Fitting a minibinder to the sheet of a YceI-like protein

A tyrosine stands out from a β-strand of the target, a lipid/polyisoprenoid-binding YceI-like domain-containing protein from Paracoccaceae, with leucines nearby and lysines and arginines around them. Nothing here is measured in a laboratory: the structures are predicted, and every effect is judged by computation.

Target sequence: MSRIFLSLVFLVSTLLAAHAKPVRYLLEANKSSVGFVYHFNGAPTKGTMPVTSADLTIDFAALHKTTVRISLNVRKARAGFIFATQALREKSVLDVANHPQIRFSSTKVSRTATGARVVGMVTIRGVTNPLTLNAVFYRQKGSAPKDLSKLSILLTGSISRLAFGAAGYPKLVGDRIDLRILARIRQME

Starting binder: MLSLEELEKLSSKELKKLLEDNFFDFNPEDGDSDVYYIILFTDDGEPVLFIFYKNGDKEIFYRID

Predicted structure:
């Protein structure tokens, strides 16, 4: 009886000691790139959008405890060339005057064979839809294999611009927008 | 092709030009981007992330298993 209780208490104690807590990370905006690829008259064209703010809490031992909230500055978005960048701001596209930010908030983060799957809700042009991102985590050369203090994350995904009402230039601009995100992060503790 | 060590010794400008000249699908950000990157693979198939900065610096990252 007493030895069974001692084993249970020891097991609970070891489980509690083994639990990692979520860690806050700072996104280094000047070392990060939020890119997108769209098709202009059938040709792939790259654009970028700066981050306004990021609230990142990651638990690498228990990815489901991870939370991600990001805001992007649509006013400073670039679409590769001057005509496209100006067109991006129009009411029929992103309607920047009324919708100057894009926001993403995670709802589920789970481990995959190559990193993580980040499911969340994105608001573009005032319309909110699901978005799934695939993340791959990278550590800096020369760091210890378990040193998670300074990382790069590559995120990929896609959206339909029509699903957000960004339907302008339908004969010139394709519906599918591919997301190519490099997030440089460092531990804030 | 150059080894990973030889690639690491190139300046960011030299490496960017080399990659643009030799990889049709190399997709750097546009000319106003502060950050460019590419993933190259070792002979064993492991991904290596090369990041290039506007100031000429570069950093190298390895995938976390």
């Amino acid at each position: 009886m007493s030895r069974i209780f001692l084993s249970l208490v020891f097991l609970v104690s070891t489980l509690l000691a083994a639990h990692a807590k979520p860690v806050r990370y700072l996104l280094e905006a000047n070392k990060s790139s939020v890119g997108f690829v769209y098709h202009f008259n059938g040709a792939p064209t790259k654009g970028t959008m700066p981050v306004t703010s990021a609230d990142l809490t990651i638990d690498f031992a228990a990815l489901h405890k991870t939370t991600v909230r990001i805001s992007l500055n649509v006013r400073k978005a670039r679409a590769g060339f001057i005509f496209a960048t100006q067109a991006l701001r129009e009411k029929s596209v992103l309607d920047v005057a009324n919708h100057p930010q894009i926001r993403f908030s995670s709802t589920k983060v789970s481990r995959t064979a190559t990193g993580a799957r980040v499911v969340g809700m994105v608001t573009i042009r005032g319309v909110t839809n699901p978005l799934t991102l695939n993340a791959v985590f990278y550590r800096q050369k020369g760091s210890a294999p378990k040193d998670l203090s300074k990382l790069s994350i590559l995120l990929t995904g896609s959206i339909s611009r029509l699903a957000f009402g960004a339907a302008g230039y339908p004969k010139l601009v394709g519906d599918r927008i591919d997301l190519r995100i490099l997030a440089r992060i460092r531990q804030m503790e | 092709m150059l080894s990973l060590e030889e690639l690491e010794k190139l300046s960011s400008k030299e490496l960017k030009k080399l990659l643009e000249d030799n990889f049709f699908d190399f997709n750097p950000e546009d000319g106003d981007s502060d950050v460019y990157y590419i993933i190259l693979f070792t002979d064993d198939g492991e991904p290596v992330l090369f990041i290039f900065y506007k100031n000429g610096d570069k950093e190298i990252f390895y995938r976390i298993d």

That tyrosine is Tyr138. The binder's third strand pairs with the target's backbone on either side of it, at Phe137, Arg139 and Lys141, while its first two strands cover the target's Leu154 and Leu182. Each design edits the template, the best binder so far, and is compared with it.

With L49I/Y62F/R63K, computed binding is essentially unchanged. On the binder's second strand, residue 49 stays against the target's Tyr138 but trades Leu154 for Leu182 as the pose shifts. On the third, Phe62 and Lys63 keep their predecessors' partners, and the binder's backbone bond to the target's Arg139 needs no tyrosine hydroxyl. The template stays.

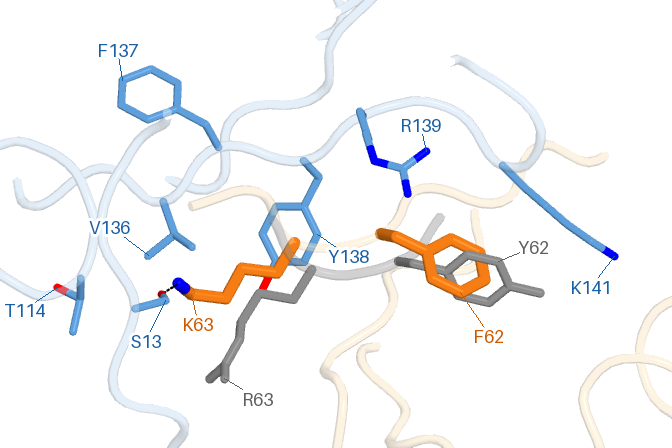
R63K and Y62F near the target's Val136, Tyr138, Arg139 and Lys141, with old side chains gray, new ones orange and target residues blue. In every panel, a dashed line is a polar contact in that particular model; the text follows the consensus of the predictions, so the two can differ.

The I39L design is predicted to bind better. This first-strand residue moves from the target's Leu154 to Tyr138, perhaps because leucine, branching farther from the backbone, reaches the ring more easily. The binder's Asp25 also gains a salt bridge to the target's Arg180. This becomes the template.

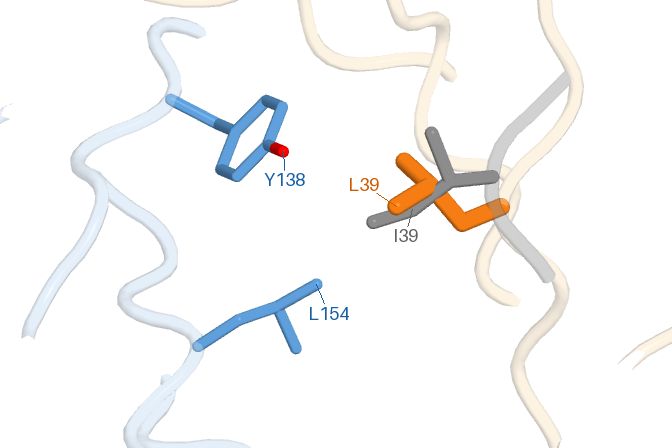
I39L beside the target's Tyr138 and Leu154.

Predicted affinity falls sharply with E8D/Y53V, and the model finds no reliable placement for the binder. In the template, Glu8 on the first helix forms a salt bridge with the target's Lys141, and Tyr53 on the second strand rests against its Lys31. Both replacements shorten the reach, but their effects cannot be separated. The pair is discarded.

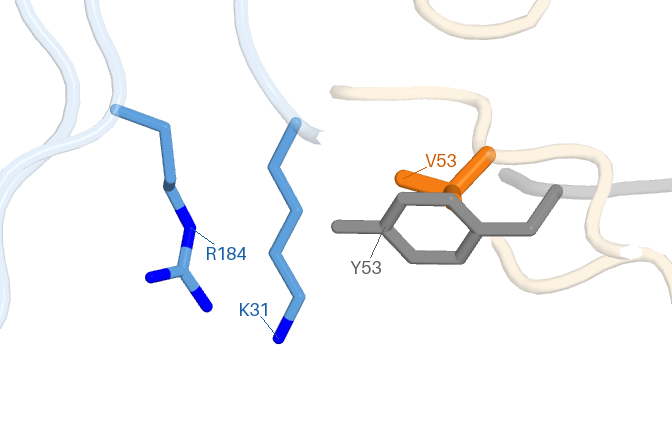
Y53V laid onto the earlier pose, near the target's Lys31 and Arg184.

I51L/E59Y is much less likely to bind, by the model, and also leaves the pose uncertain. The binder's Ile51 had touched the target's Leu182, while Glu59, on the third strand, had a hydrogen bond to the target's Gln140 and a salt bridge to its Arg184. Losing that charge is a plausible cause, though the reshaped residue 51 may contribute. Neither edit is kept.

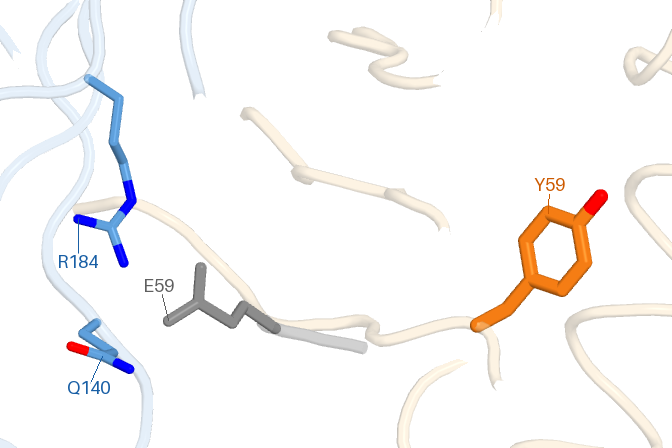
E59Y laid onto the earlier pose, near the target's Gln140 and Arg184.

Computed binding goes up with S33T/V35I/F61W. The binder's loop residue 33 has no lasting contact before or after, and residue 35 stays against the target's Lys31. On the third strand, Trp61 keeps the phenylalanine's contacts with the target's Tyr138, Arg139, Gln140, Leu151 and Ser152, and reaches Lys150 in place of Arg184. A larger ring plausibly suits this broad surface, but no design isolates it. All three edits enter the template.

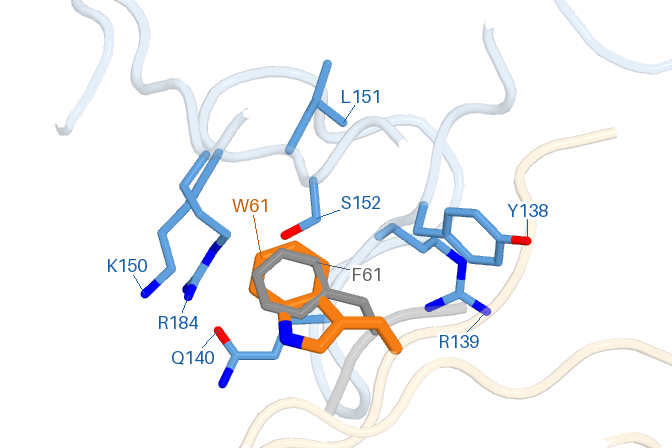
F61W among the target's Tyr138, Arg139, Gln140, Lys150, Leu151, Ser152 and Arg184.

With I51T/Y53L, predicted affinity rises. The binder's Tyr53, which by now hydrogen-bonds to the target's Arg184, gives way to a leucine with no stable contact. Thr51 takes over that bond while still touching the target's Leu182, its hydroxyl and methyl suiting a spot where charged and nonpolar surfaces meet. In the binder's loop, Asp30 and Asp34 gain salt bridges to the target's Arg78, and Glu29 bonds to the backbone of its Gly80. Both edits are carried forward.

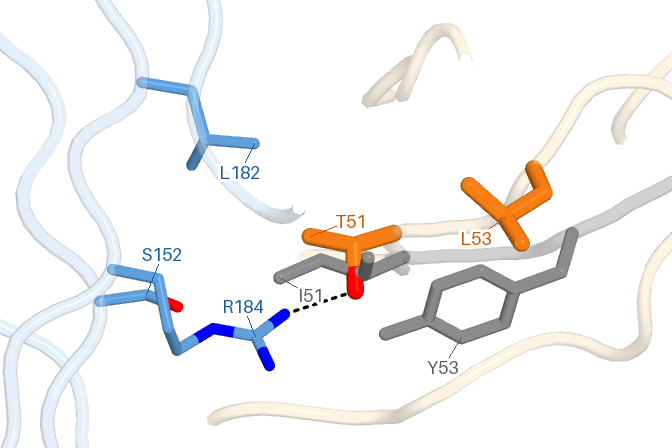
I51T and Y53L near the target's Ser152, Leu182 and Arg184.

The F26L/I60V/R63K design is predicted to bind far worse. The binder's loop residue 26 is clear of the target in both forms, Val60 retains its hold on the target's Lys141, and Lys63 adds the target's Thr114 to Val136 and Tyr138. These local contacts do not explain the drop, although elsewhere the binder's Glu29 loses its bond to the target's Gly80 and Pro47 leaves Tyr138. The template stands.

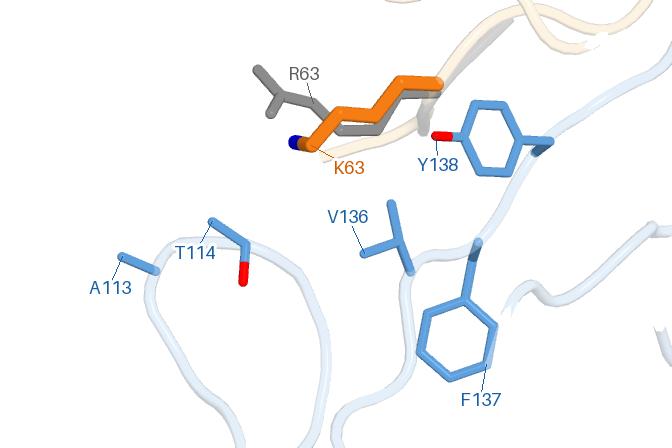
R63K near the target's Thr114, Val136 and Tyr138.

When L49I is made alone, computed binding goes down. Isoleucine touches the same target residues as leucine, Tyr138 and Leu154, but the binder's Asn27 and Glu29 slip off the target's Gly80 and Ile82, respectively. Branching next to the backbone may disturb the seating in this template, although the edit was tolerated earlier in other company. Leu49 stays.

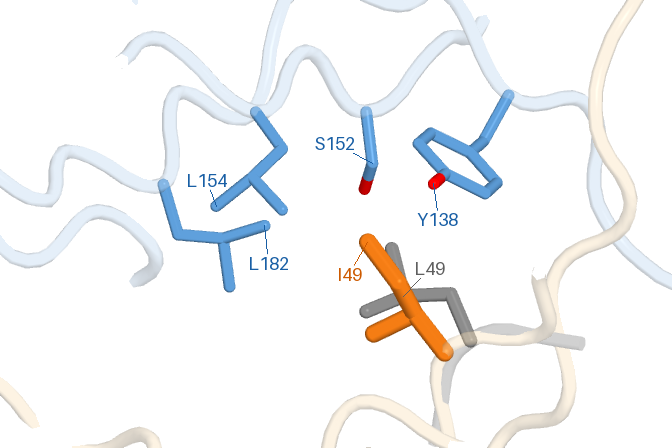
L49I among the target's Tyr138, Leu154 and Leu182.

E8V makes the binder far less likely to bind, by the model. The binder's glutamate lay along the target's Lys141 and paired with its charge, whereas the short, neutral valine makes no lasting contact. This suggests that the helix needs a long acidic side chain here, which also fits the earlier design containing aspartate. Glu8 is retained.

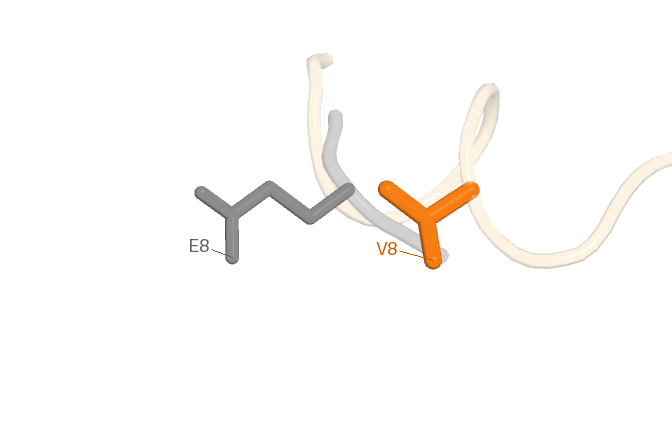
E8V, with the old binder laid onto the new pose and no target residue close enough to draw.

For L4S/D32S, predicted affinity falls steeply. Neither original residue, Leu4 in the binder's first helix or Asp32 in its loop, holds the target steadily. Ser32 gains a hydrogen bond to the target's Thr48 and touches Arg78, but the binder's Glu29 loses its bonds to the target's Arg78 and Gly80. New contacts need not mean a better design, and the pair is dropped.

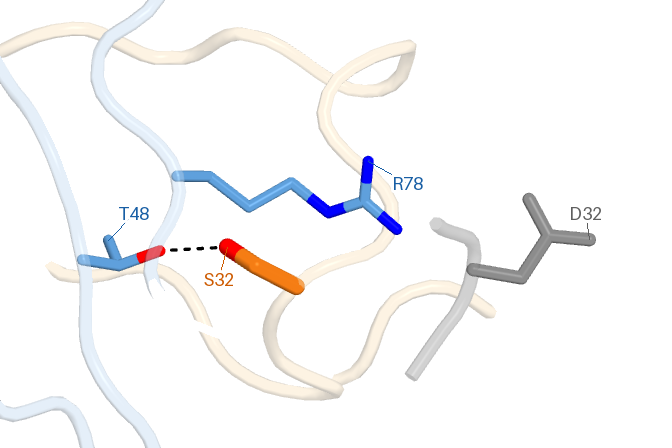
D32S near the target's Thr48 and Arg78, with the old binder laid onto the new pose.

L4S by itself is also predicted to bind far worse, so it could account for the preceding result. Neither side chain engages the target, yet the binder's Asn27 comes away from the target's Gly80, and Glu29 from its Arg78. Leucine may support the binder's own fold in a way that a small polar serine cannot. It remains in the template.

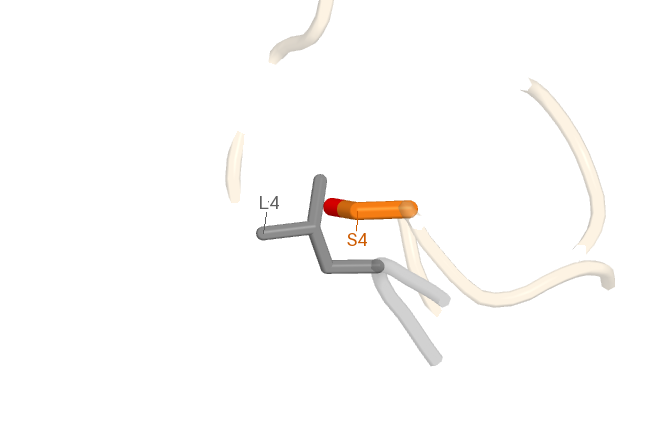
L4S, with no target residue close enough to draw.

Computed binding drops a long way with E29D/L49I. The binder's Glu29 nestles against the target's Arg78, Gly80, Phe81 and Ile82, with hydrogen bonds to the backbone there and to Thr85. Aspartate has the same charge but keeps none of this, probably because it is a carbon shorter. Ile49 retains its partners, and its smaller penalty alone suggests that E29D adds to the loss. Both are set aside.

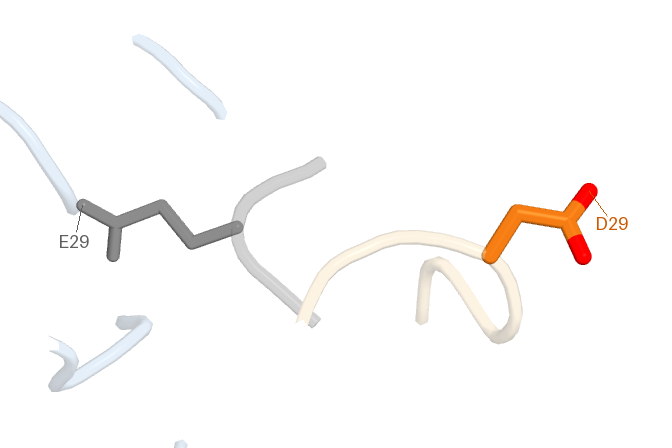
E29D, with the old binder laid onto the new pose and no target residue close enough to draw.

The reversal T51I is predicted to bind much worse. Isoleucine still touches the target's Leu182 but cannot hydrogen-bond to Arg184, and the binder's Glu29 lets go of the target's Arg78. Earlier templates carried isoleucine, but they also had Tyr53. With that tyrosine gone, the threonine hydroxyl appears to be needed, and Thr51 stays.

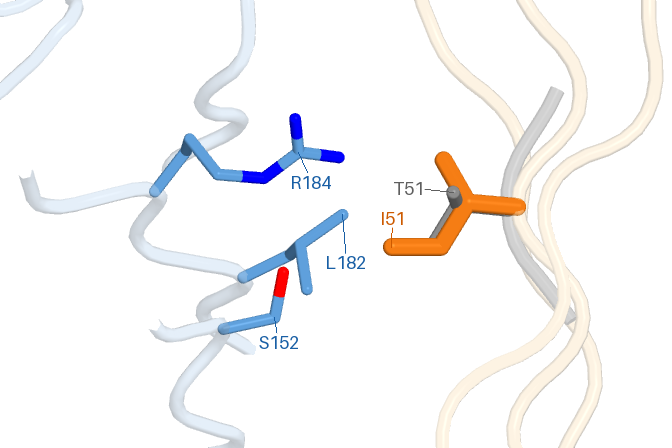
T51I near the target's Ser152, Leu182 and Arg184.

With D32S alone, predicted affinity falls, though less than when it accompanied L4S. Neither aspartate nor serine keeps a contact here, but the binder's Glu29 again loses bonds to the target's Arg78 and Gly80. Asp32 may help shape the loop or add charge near the arginine, and it is kept.

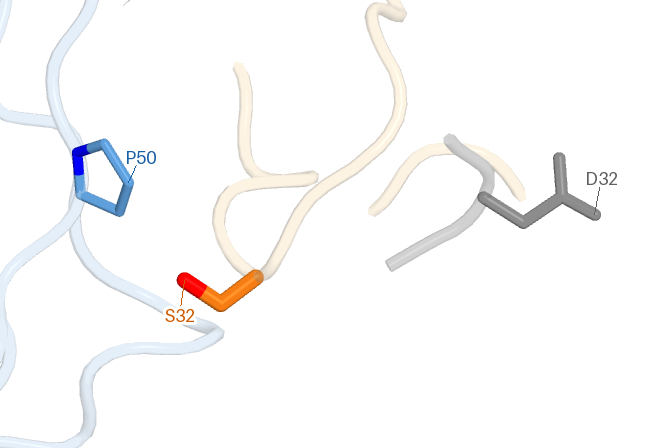
D32S near the target's Pro50, with the old binder laid onto the new pose.

F23L/I60V is less likely to bind, by the model. The binder's loop residue Phe23 rests on the target's Pro44, a contact the smaller leucine gives up, while Val60 preserves the backbone bond and side-chain contact with the target's Lys141. The lost ring is the visible change, but I60V is never tested alone and may share the cost. The template is unchanged.

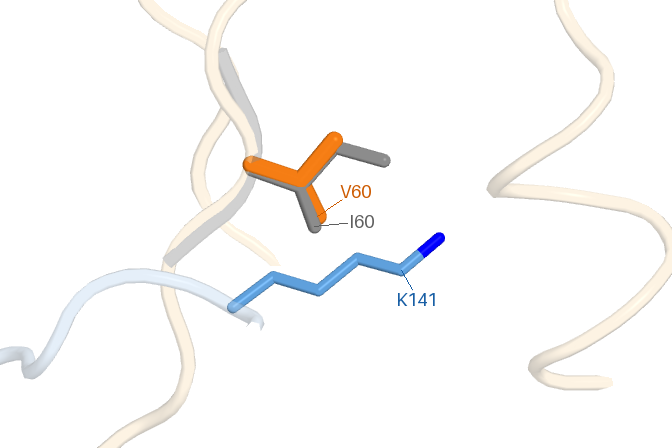
I60V beside the target's Lys141.

The best design overall therefore carries S33T/V35I/I39L/I51T/Y53L/F61W. It is predicted to bind far better than the starting binder, and the model is confident of its interface.

Final binder: MLSLEELEKLSSKELKKLLEDNFFDFNPEDGDTDIYYILLFTDDGEPVLFTFLKNGDKEIWYRID

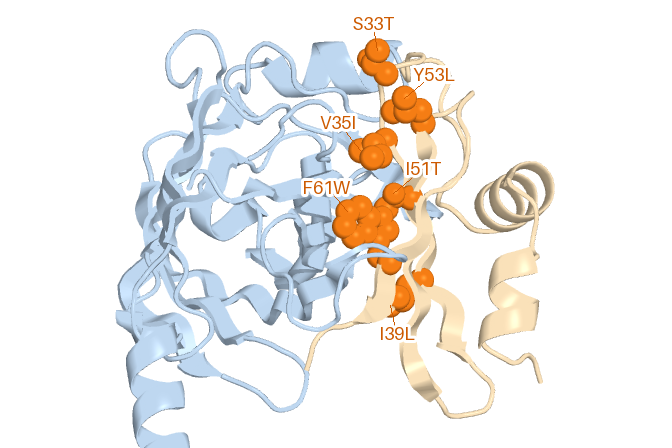
The final complex, with the target pale blue, the binder pale orange and side chains that differ from the start as orange spheres.

The predictions favor a binder that pairs its backbone at residues 60, 62 and 64 with the target's strand edge and surrounds the target's Tyr138 with nonpolar side chains: leucines at 39 and 49 and a large ring at 61. Around this center, they favor long acidic residues, with Glu8 meeting the target's Lys141, Glu59 its Arg184, and Glu29 the stretch from Arg78 to Thr85, flanked by the binder's Asp30 and Asp34. Binder position 51 is best served by threonine, which satisfies both Leu182 and Arg184 on the target. The predictions argue against shortening or neutralizing the glutamates, removing that hydroxyl, placing isoleucine at 49, or treating the binder's Leu4 and Asp32 as free to change merely because they make no lasting contact with the target.